Binder design against a YgjP-like metallopeptidase domain-containing protein

The target is a YgjP-like metallopeptidase domain-containing protein from Gammaproteobacteria, possibly a single domain of it.

Target sequence: MKQVHHIQYGETTIEYELYFAQRKTLVIEVHSDLKITVKAPIGTVLEYINAFVKKHTRWILKKQRAFKTCDPKQPPKQYVNGERHYYLGCQYCLKVIVGEKKSVTLKGDDLWVTVNNPQDTAIVKKQLDNWYRNQAKQVFTEQLTVCHRQVSYLGIDLPVLHIRKMKKRWGSCSQTGKILLNTSLIKAPITNIDYVITHELCHLKVFNHCRAFYDLLSLVMPDWETRKARLNRLNILDE

Starting minibinder sequence: MKKYTAEIINTDTGYRAIDELEIDNLFDDDGDSLLEELLDDKIDENPELSSAESVDINIYDEDGELVLVIFRPKSSFRLAA

The predicted pose of the binder on its target:
Amino acid sequence: MKQVHHIQYGETTIEYELYFAQRKTLVIEVHSDLKITVKAPIGTVLEYINAFVKKHTRWILKKQRAFKTCDPKQPPKQYVNGERHYYLGCQYCLKVIVGEKKSVTLKGDDLWVTVNNPQDTAIVKKQLDNWYRNQAKQVFTEQLTVCHRQVSYLGIDLPVLHIRKMKKRWGSCSQTGKILLNTSLIKAPITNIDYVITHELCHLKVFNHCRAFYDLLSLVMPDWETRKARLNRLNILDE
Amino acid sequence: MKKYTAEIINTDTGYRAIDELEIDNLFDDDGDSLLEELLDDKIDENPELSSAESVDINIYDEDGELVLVIFRPKSSFRLAA
Repeated sequence: MKQVHHIQYGETTIEYELYFAQRKTLVIEVHSDLKITVKAPIGTVLEYINAFVKKHTRWILKKQRAFKTCDPKQPPKQYVNGERHYYLGCQYCLKVIVGEKKSVTLKGDDLWVTVNNPQDTAIVKKQLDNWYRNQAKQVFTEQLTVCHRQVSYLGIDLPVLHIRKMKKRWGSCSQTGKILLNTSLIKAPITNIDYVITHELCHLKVFNHCRAFYDLLSLVMPDWETRKARLNRLNILDE
Repeated sequence: MKKYTAEIINTDTGYRAIDELEIDNLFDDDGDSLLEELLDDKIDENPELSSAESVDINIYDEDGELVLVIFRPKSSFRLAA
């Protein structure tokens, strides 16, 4: 059952959507479109719900501000001439040309894709995906070495690197000393690539996201919060 | 599976427990239901939490961002069904 409510926090009015359900807990979620939803047990008194929302106003506004400062969401890619594609934090204009030998070349501000039929966007996509994968392999291997050098004194061994396309995260770490990086990370600036790599390297020493992990991360990369914020604004993970 | 960190706080004593949760699709109805079940288990297993009148719960993602804010009230704060 949906209702719309609001509370006052100083001069700011906070509007939220309230859903009653069979549950034991009250939950606040801040959505990427800036909507706020609250789920509450059936029969919870509205004053209590408003108090709960008011208690967490600072967090709500912070999350909304973070979503508001994200780069515009990119439309689904069509792989046609003139389309913008990211590489290492820069946008490049896709130029699809006809040619017998398939290739992908970065020239100036343009990303040139040579295929035998430019109208076959599936082939254009395949060539570009292969190029990104190859670039990711080269760049991530190099940056892993660079980042590992900064943490090797902590007894962290150089991990085995895997690169895969993932929908919802930039990287992960196994307890067996393996690091997985999202191919899409190749579209981010080097400084953000280094943040993700260093984050995963720290997990080889402190697996959980606890105080000790963040103390370690702050030691090895003092500006990690700034890098994380910039990475979150890029809005390229769901391509 | 995605990993989350749950910080569970007894609102009366300030006792804090840190636990890990593995949930795919946390923000779907199925993930929401699973989250509530996992939190119930964590609270019931810990005497410092199961004895609490109410608990505050903060859910952090793998990057350490606070992604959900949760409150479990004592049953006396809810209206009769």

Every structure and every verdict on binding here comes from computation, and none from experiment.

1. Problem: Is the effect of the binder substitution I18Y on affinity positive, negative, or null?

Solution: Essentially null, by prediction. Position 18 lies on the binder's second strand, and neither isoleucine nor tyrosine makes a steady contact with the target from there. The added ring and hydroxyl apparently find no partner. The starting design remains the baseline, the best design so far.

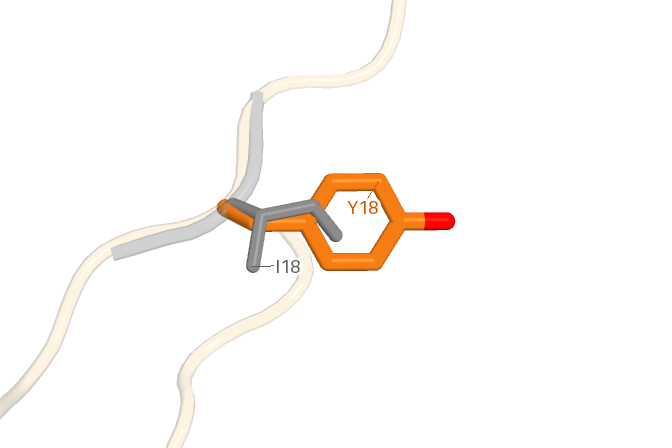
I18Y, with the old binder overlaid on the new pose, the old side chain in gray and the new in orange; target residues, blue in these close-ups, are too distant to be drawn. Throughout, dashed lines are the polar contacts of just the one model drawn; a bond that most other predictions lack is treated as absent in the text.

2. Problem: Would the L68K+V69W+I70V+R78Y variant outcompete the baseline for the target?

Solution: No, it is predicted to lose by a wide margin. Three substitutions fall on the binder's fourth strand, which pairs with a target strand. In the baseline, V69 forms a backbone hydrogen bond with target I28 and rests against target F52, H56 and W59. Beside it, L68 lies against target E29, and I70 against target T25 and V27. R78, on the third helix, has no lasting contact. The variant cannot be placed reliably, so we have no new contacts to read. Tryptophan may be too bulky for the valine's site, but we cannot single it out. The baseline stands.

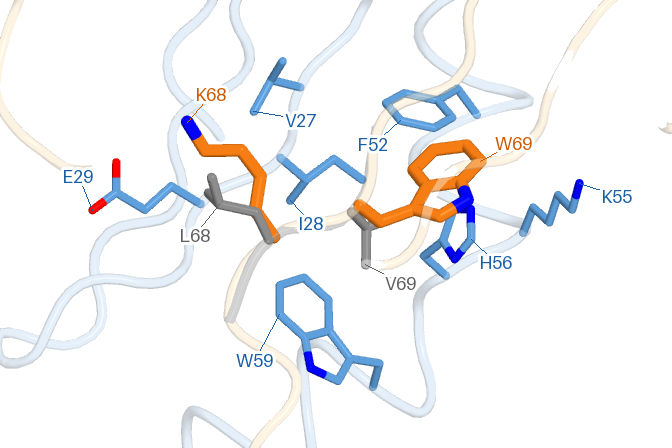
V69W and L68K, overlaid on the earlier pose, with target V27, I28, E29, F52, K55, H56 and W59.

3. Problem: What does D63Q do to the strength of the complex?

Solution: Nothing notable in the model. This binder loop residue keeps its hydrogen bond to target K228, which runs through the binder's backbone and so needs no particular side chain. Glutamine also leans on K228, and binder K2 picks up a contact with target R169, but these additions seem to count for little. We keep the baseline.

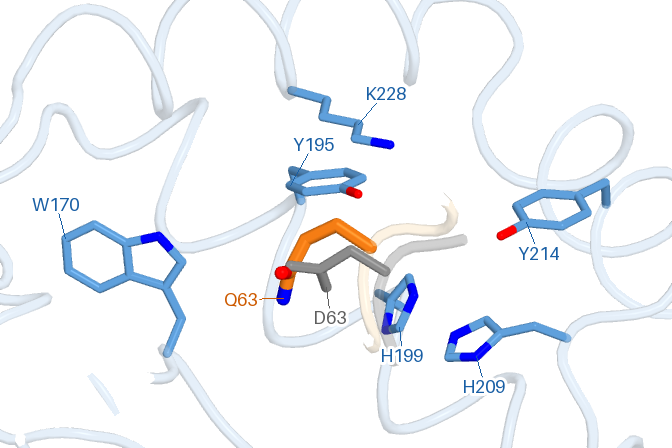
D63Q with target W170, Y195, H199, H209, Y214 and K228.

4. Problem: Is the effect of E36D+D63E+L68R+V69I on affinity positive, negative, or null?

Solution: Strongly negative, as computed, and the binder adopts a different pose. E36, on the first helix, hydrogen-bonds to target K24 and T25 in the baseline. The shorter D36 loses those bonds and forms a salt bridge with target R23, while sitting near the like-charged target E29. E63 gives up target K228 and only grazes target K165. R68 does form a salt bridge with target E29, but I69 now pairs with target V30 instead of I28 and lies against target W59, K63 and F67. The strand has slid out of register, which a new salt bridge apparently cannot make up for. None of the four is kept.

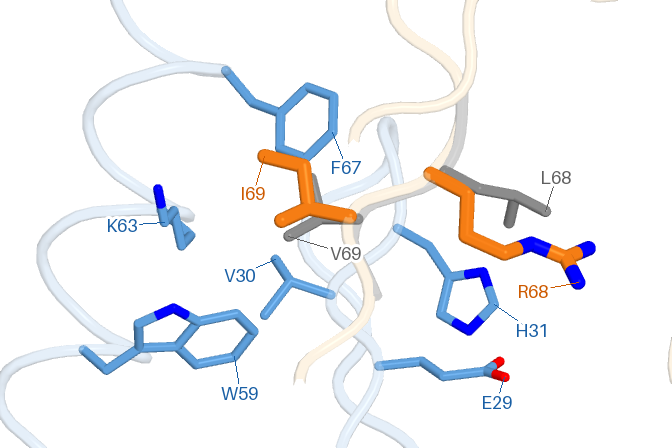
V69I and L68R, with the old binder overlaid on the new pose, beside target E29, V30, H31, W59, K63 and F67.

5. Problem: Would the I70G variant outcompete the baseline for the target?

Solution: Yes, plausibly it would, since the prediction clearly improves. I70 presses on target T25 and V27, whereas glycine only brushes that stretch and target F52. Around it, binder L68 moves from target E29 onto V27, a more natural partner for leucine. Binder E36 gains a salt bridge with target R23 and loses its bond to the T25 backbone. There are other costs: binder V69 leaves target F52, and binder D32 approaches the like-charged target E29. Glycine usually makes a poor strand residue, so the likely reading is that removing bulk lets the neighbors settle better. I70G joins the baseline.

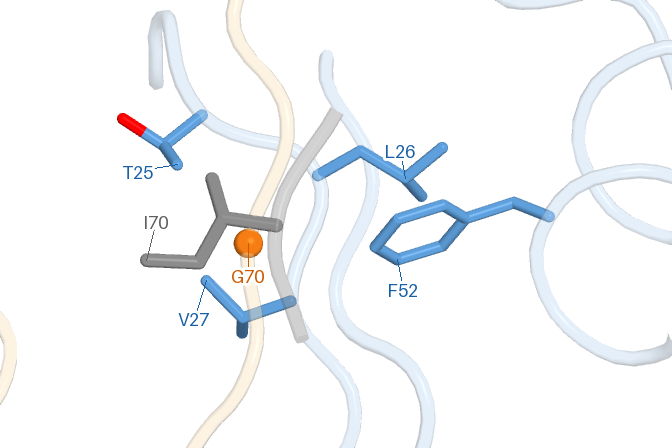
I70G with target T25, L26, V27 and F52.

6. Problem: What does R16S+L66F+F71Y+S76H do to the strength of the complex?

Solution: It weakens the modelled complex, and the pose shifts. On the second strand, S16 trades the arginine's contact with target R211 for a hydrogen bond to target K178. In the loop, F66 holds on to target W59 and adds Q175. Y71 keeps its backbone bond to target L26 and reaches target Y48 as well as F52. H76, on the third helix, newly meets target K24 and P41. Binder F77 does lose target Y48, but the contacts mostly look like gains and do not explain the decline. The baseline is unchanged.

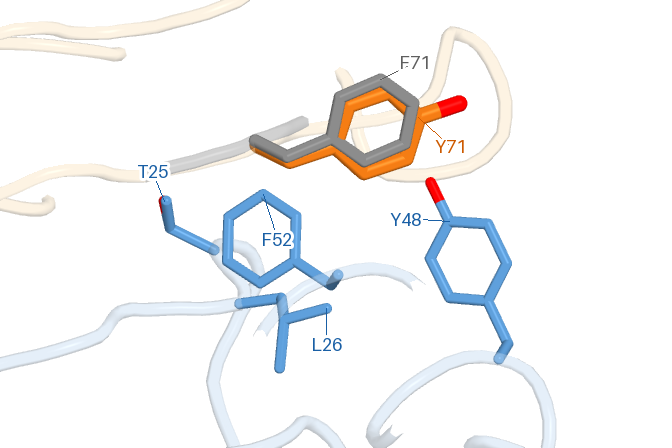
F71Y, with the old binder overlaid on the new pose, beside target T25, L26, Y48 and F52.

7. Problem: Is the effect of R16W+V69A+R72W+F77I on affinity positive, negative, or null?

Solution: Heavily negative in the prediction, with no dependable pose. In the baseline, R16 touches target R211, V69 sits against target I28, H56 and W59, R72 hydrogen-bonds to target T25, and F77 rests on target Y48. Alanine would probably leave a gap at 69, and tryptophan at 72 cannot copy arginine's long, flexible reach. Either could matter, but the four changes cannot be separated. We discard them.

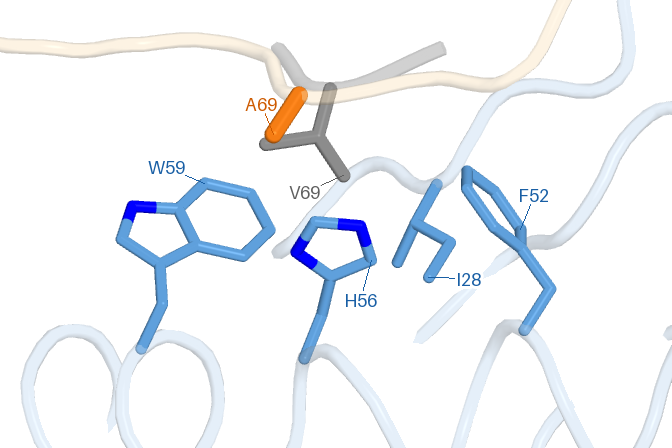
V69A, overlaid on the earlier pose, with target I28, F52, H56 and W59.

8. Problem: Would the R72Y variant outcompete the baseline for the target?

Solution: No, it is expected to lose badly. R72, on the fourth strand, lies close to the positive target K24, so removing its charge might look helpful. Yet it also rests against K24 and hydrogen-bonds to target T25. Tyrosine touches both residues but lacks that hydrogen bond, and new contacts from binder E36 to the same pair do not rescue it. We can infer that arginine's polar contact is worth more than the repulsion costs. R72 stays.

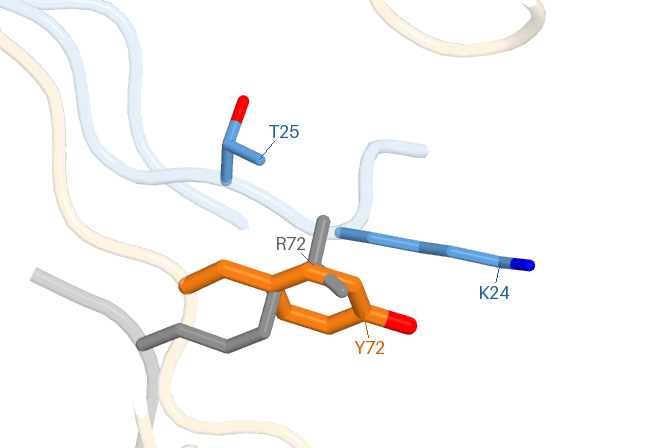
R72Y with target K24 and T25.

9. Problem: What does I18Y do to the strength of the complex, now that the baseline carries G70?

Solution: Again nothing notable is predicted. This time I18 starts out against target N208 and C210. With tyrosine, the pose shifts and position 18 has no persistent partner. Since losing those contacts costs so little, they are probably peripheral. We retain I18.

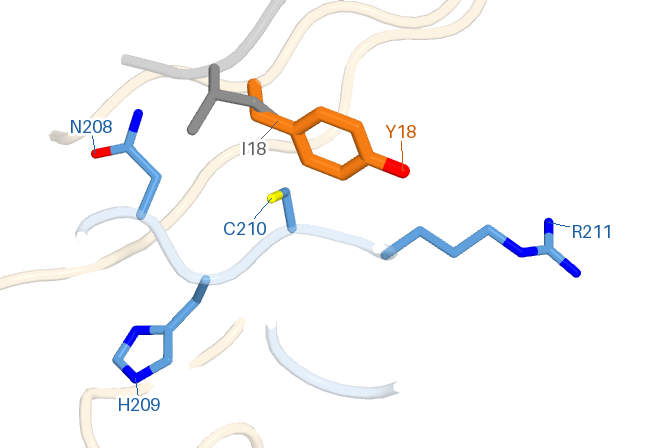
I18Y with target N208, H209, C210 and R211.

10. Problem: Is the effect of E7L on affinity positive, negative, or null?

Solution: Null, or close to it, in the calculation. E7, on the first strand, only skims target C210 and R211, and leucine makes no steady contact. The glutamate has no salt bridge to lose, and the leucine apparently has no hydrophobic surface to cover. The baseline holds.

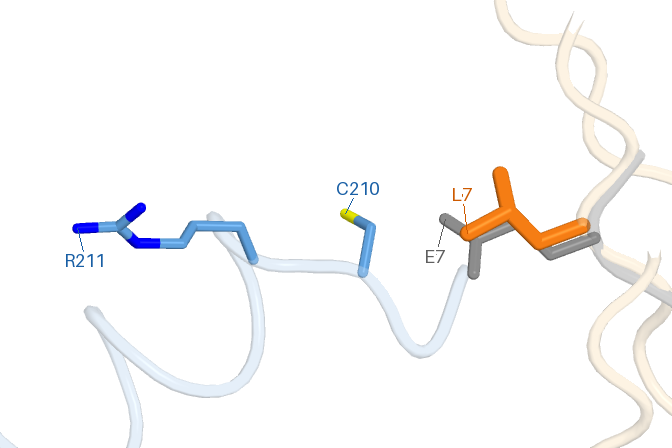
E7L with target C210 and R211.

11. Problem: Would the T5L+R16Y+G70L+F71Q variant outcompete the baseline for the target?

Solution: No, it is predicted to fall far behind, and no trustworthy pose emerges. In the baseline, T5 on the first strand touches target H209, and R16 touches target R211. G70L restores bulk where step 5 favored removing it. F71Q puts a polar amide in place of a ring that rests on target F52. Both are reasonable suspects, though neither is tested alone. Nothing is carried forward.

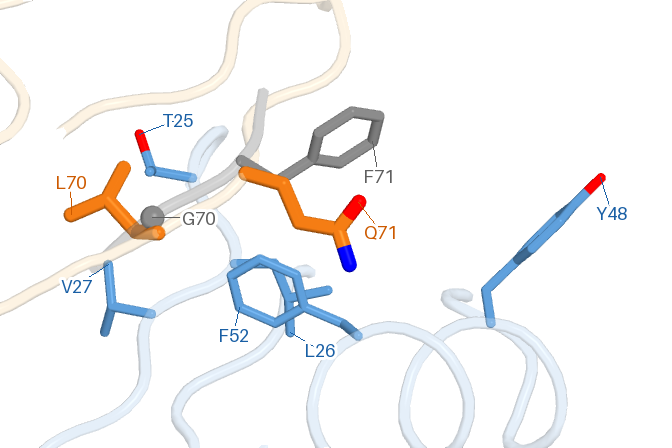
F71Q and G70L, overlaid on the earlier pose, with target T25, L26, V27, Y48 and F52.

12. Problem: What does T5Y+V69I+F71M+R72Y do to the strength of the complex?

Solution: It weakens the predicted complex. Y5 still touches target H209. I69 keeps the backbone bond to target I28 and lies against target F52, H56 and W59, so isoleucine need not cause the slip seen in step 4. M71 stays paired with target L26 and contacts target L26, Y48 and F52. Y72 again lacks the hydrogen bond to target T25, making it the likeliest liability. The drop is smaller than with R72Y alone, so the other three may together offset some of it. The baseline remains.

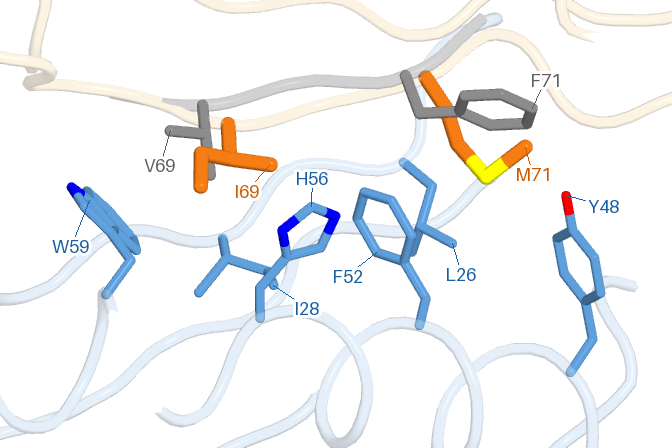
V69I and F71M with target L26, I28, Y48, F52, H56 and W59.

13. Problem: Is the effect of E7S on affinity positive, negative, or null?

Solution: About null, as modelled. Serine drops the glutamate's faint contact with target C210 and R211 and makes no lasting one of its own. Acidic, hydrophobic and small polar residues all perform alike here, suggesting that position 7 contributes little. E7 stays.

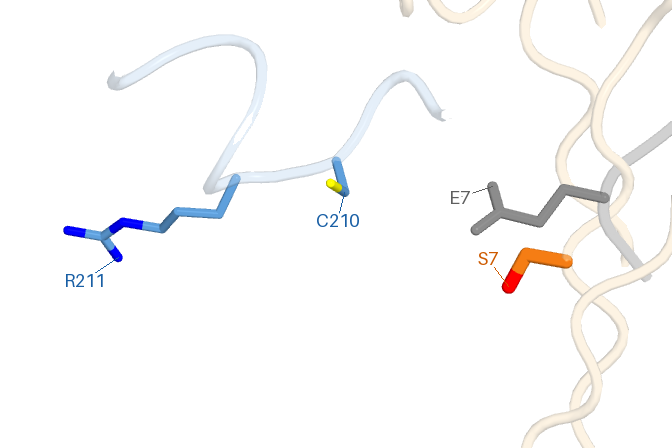
E7S with target C210 and R211.

14. Problem: Would the E7N+D19W+E36M+L68I variant outcompete the baseline for the target?

Solution: No, the model puts it far behind, in a shifted pose. N7 and W19, on the first two strands, have no steady target contact. M36 lies against target T25 and V27, but cannot supply the glutamate's salt bridge to target R23 or its hydrogen bonds to target K24 and T25. I68 only grazes target V27, where leucine sat firmly. Binder D40 also loses its salt bridge to target K24, although binder D44 gains one. Dismantling the polar network around E36 is a plausible cause, unproven among four changes. We keep none of them.

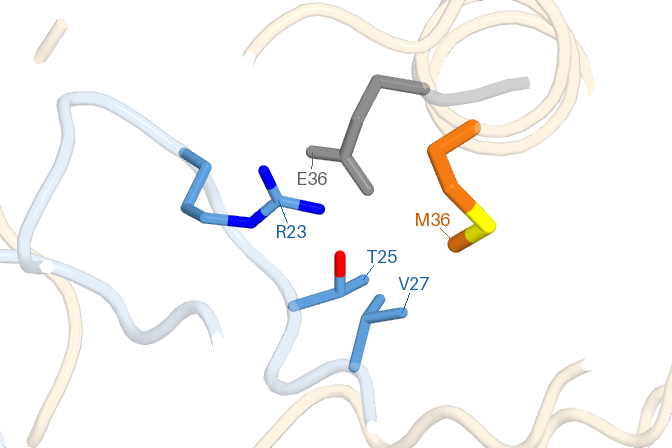
E36M, with the old binder overlaid on the new pose, beside target R23, T25 and V27.

15. Problem: What does K2D+L39E+L66N+F77D do to the strength of the complex?

Solution: It greatly weakens the computed complex and shifts the pose. D2 just brushes target K228, and E39, on the first helix, meets target K24 without forming a salt bridge. N66 keeps the backbone bond to target W59 and adds one to target K63, but offers the tryptophan ring a less hydrophobic partner than leucine. D77 hardly reaches target Y48, where phenylalanine sat, and binder E36 loses its salt bridge to target R23. Putting polar groups against aromatic surfaces may contribute, though the blame cannot be divided. The baseline stands.

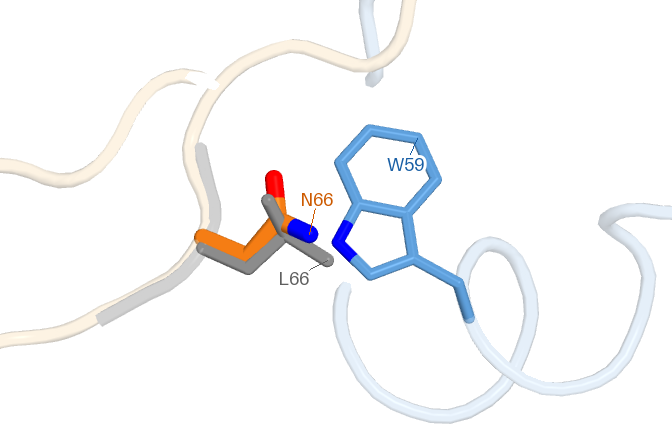
L66N, with the old binder overlaid on the new pose, beside target W59.

16. Problem: Is the effect of S33R+E65D+R78Y+A81N on affinity positive, negative, or null?

Solution: Positive, according to the prediction, with a shift in pose. Position 33, on the first helix, has no steady target contact before or after. In the loop, D65 gives up the glutamate's salt bridges to target K63 and K228. Y78 leaves the arginine's contact with target G43 and takes over target Y48 from binder F77, while N81 lightly touches target V45. Binder L79 now settles against target P41 and T44 and forms a backbone hydrogen bond with target V45. Better seating of the third helix plausibly outweighs the lost salt bridges, but no single substitution can claim the credit. All four enter the baseline.

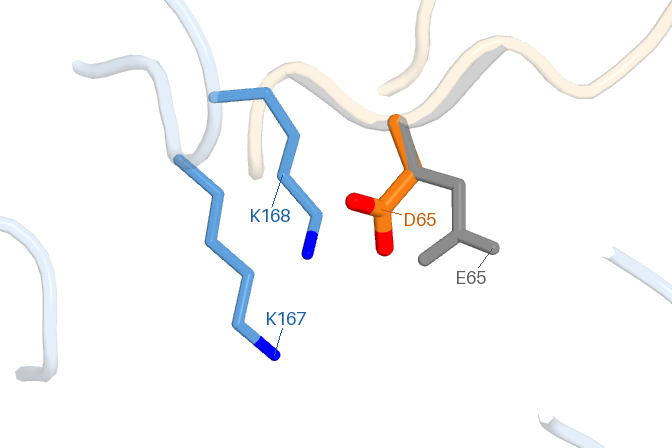
E65D, with the old binder overlaid on the new pose, beside target K167 and K168.

The best design overall is therefore S33R+E65D+I70G+R78Y+A81N. It is predicted to bind far better than the starting design, and its interface is modelled with confidence.

Final sequence: MKKYTAEIINTDTGYRAIDELEIDNLFDDDGDRLLEELLDDKIDENPELSSAESVDINIYDEDGDLVLVGFRPKSSFYLAN

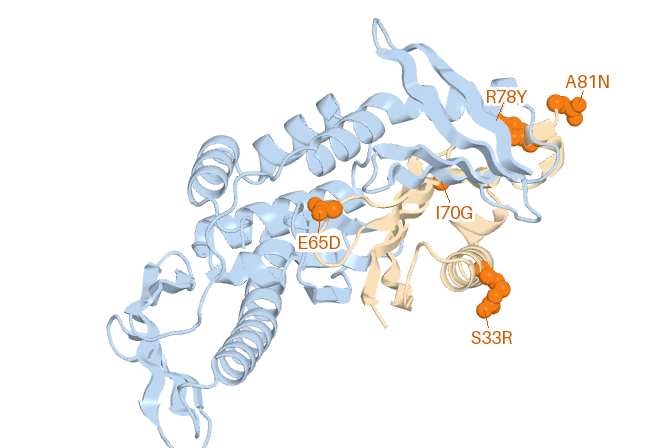
The whole final complex, with the target in pale blue, the binder in pale orange and the side chains that differ from the start as orange spheres.

What, then, does this target want? The predictions favor a binder strand held in register, with backbone bonds from binder V69 to target I28 and from binder F71 to target L26. Hydrophobic side chains cover the neighboring surface: binder L66 on target W59, L68 on target V27, V69 on target H56 and W59, and F71 on target Y48 and F52. At binder position 70, glycine is preferred to isoleucine. The third helix extends the coverage, with binder Y78 and L79 against target Y48 and L79 also bonded to the backbone of target V45.

Around target R23, K24 and T25, the predictions favor charged side chains that can also hydrogen-bond. Binder D32 and E36 pair with target R23, binder D40 pairs with target K24, and binder E36 and R72 both bond to target T25. Binder positions 7, 18 and 63 make little difference among the single substitutions tried.

The clearest thing to avoid is tyrosine in place of binder R72. On weaker evidence, because the changes come in groups, the predictions also disfavor shortening or neutralizing binder E36, making position 69 much larger or smaller, restoring bulk at 70, and turning the target's aromatic residues toward polar side chains.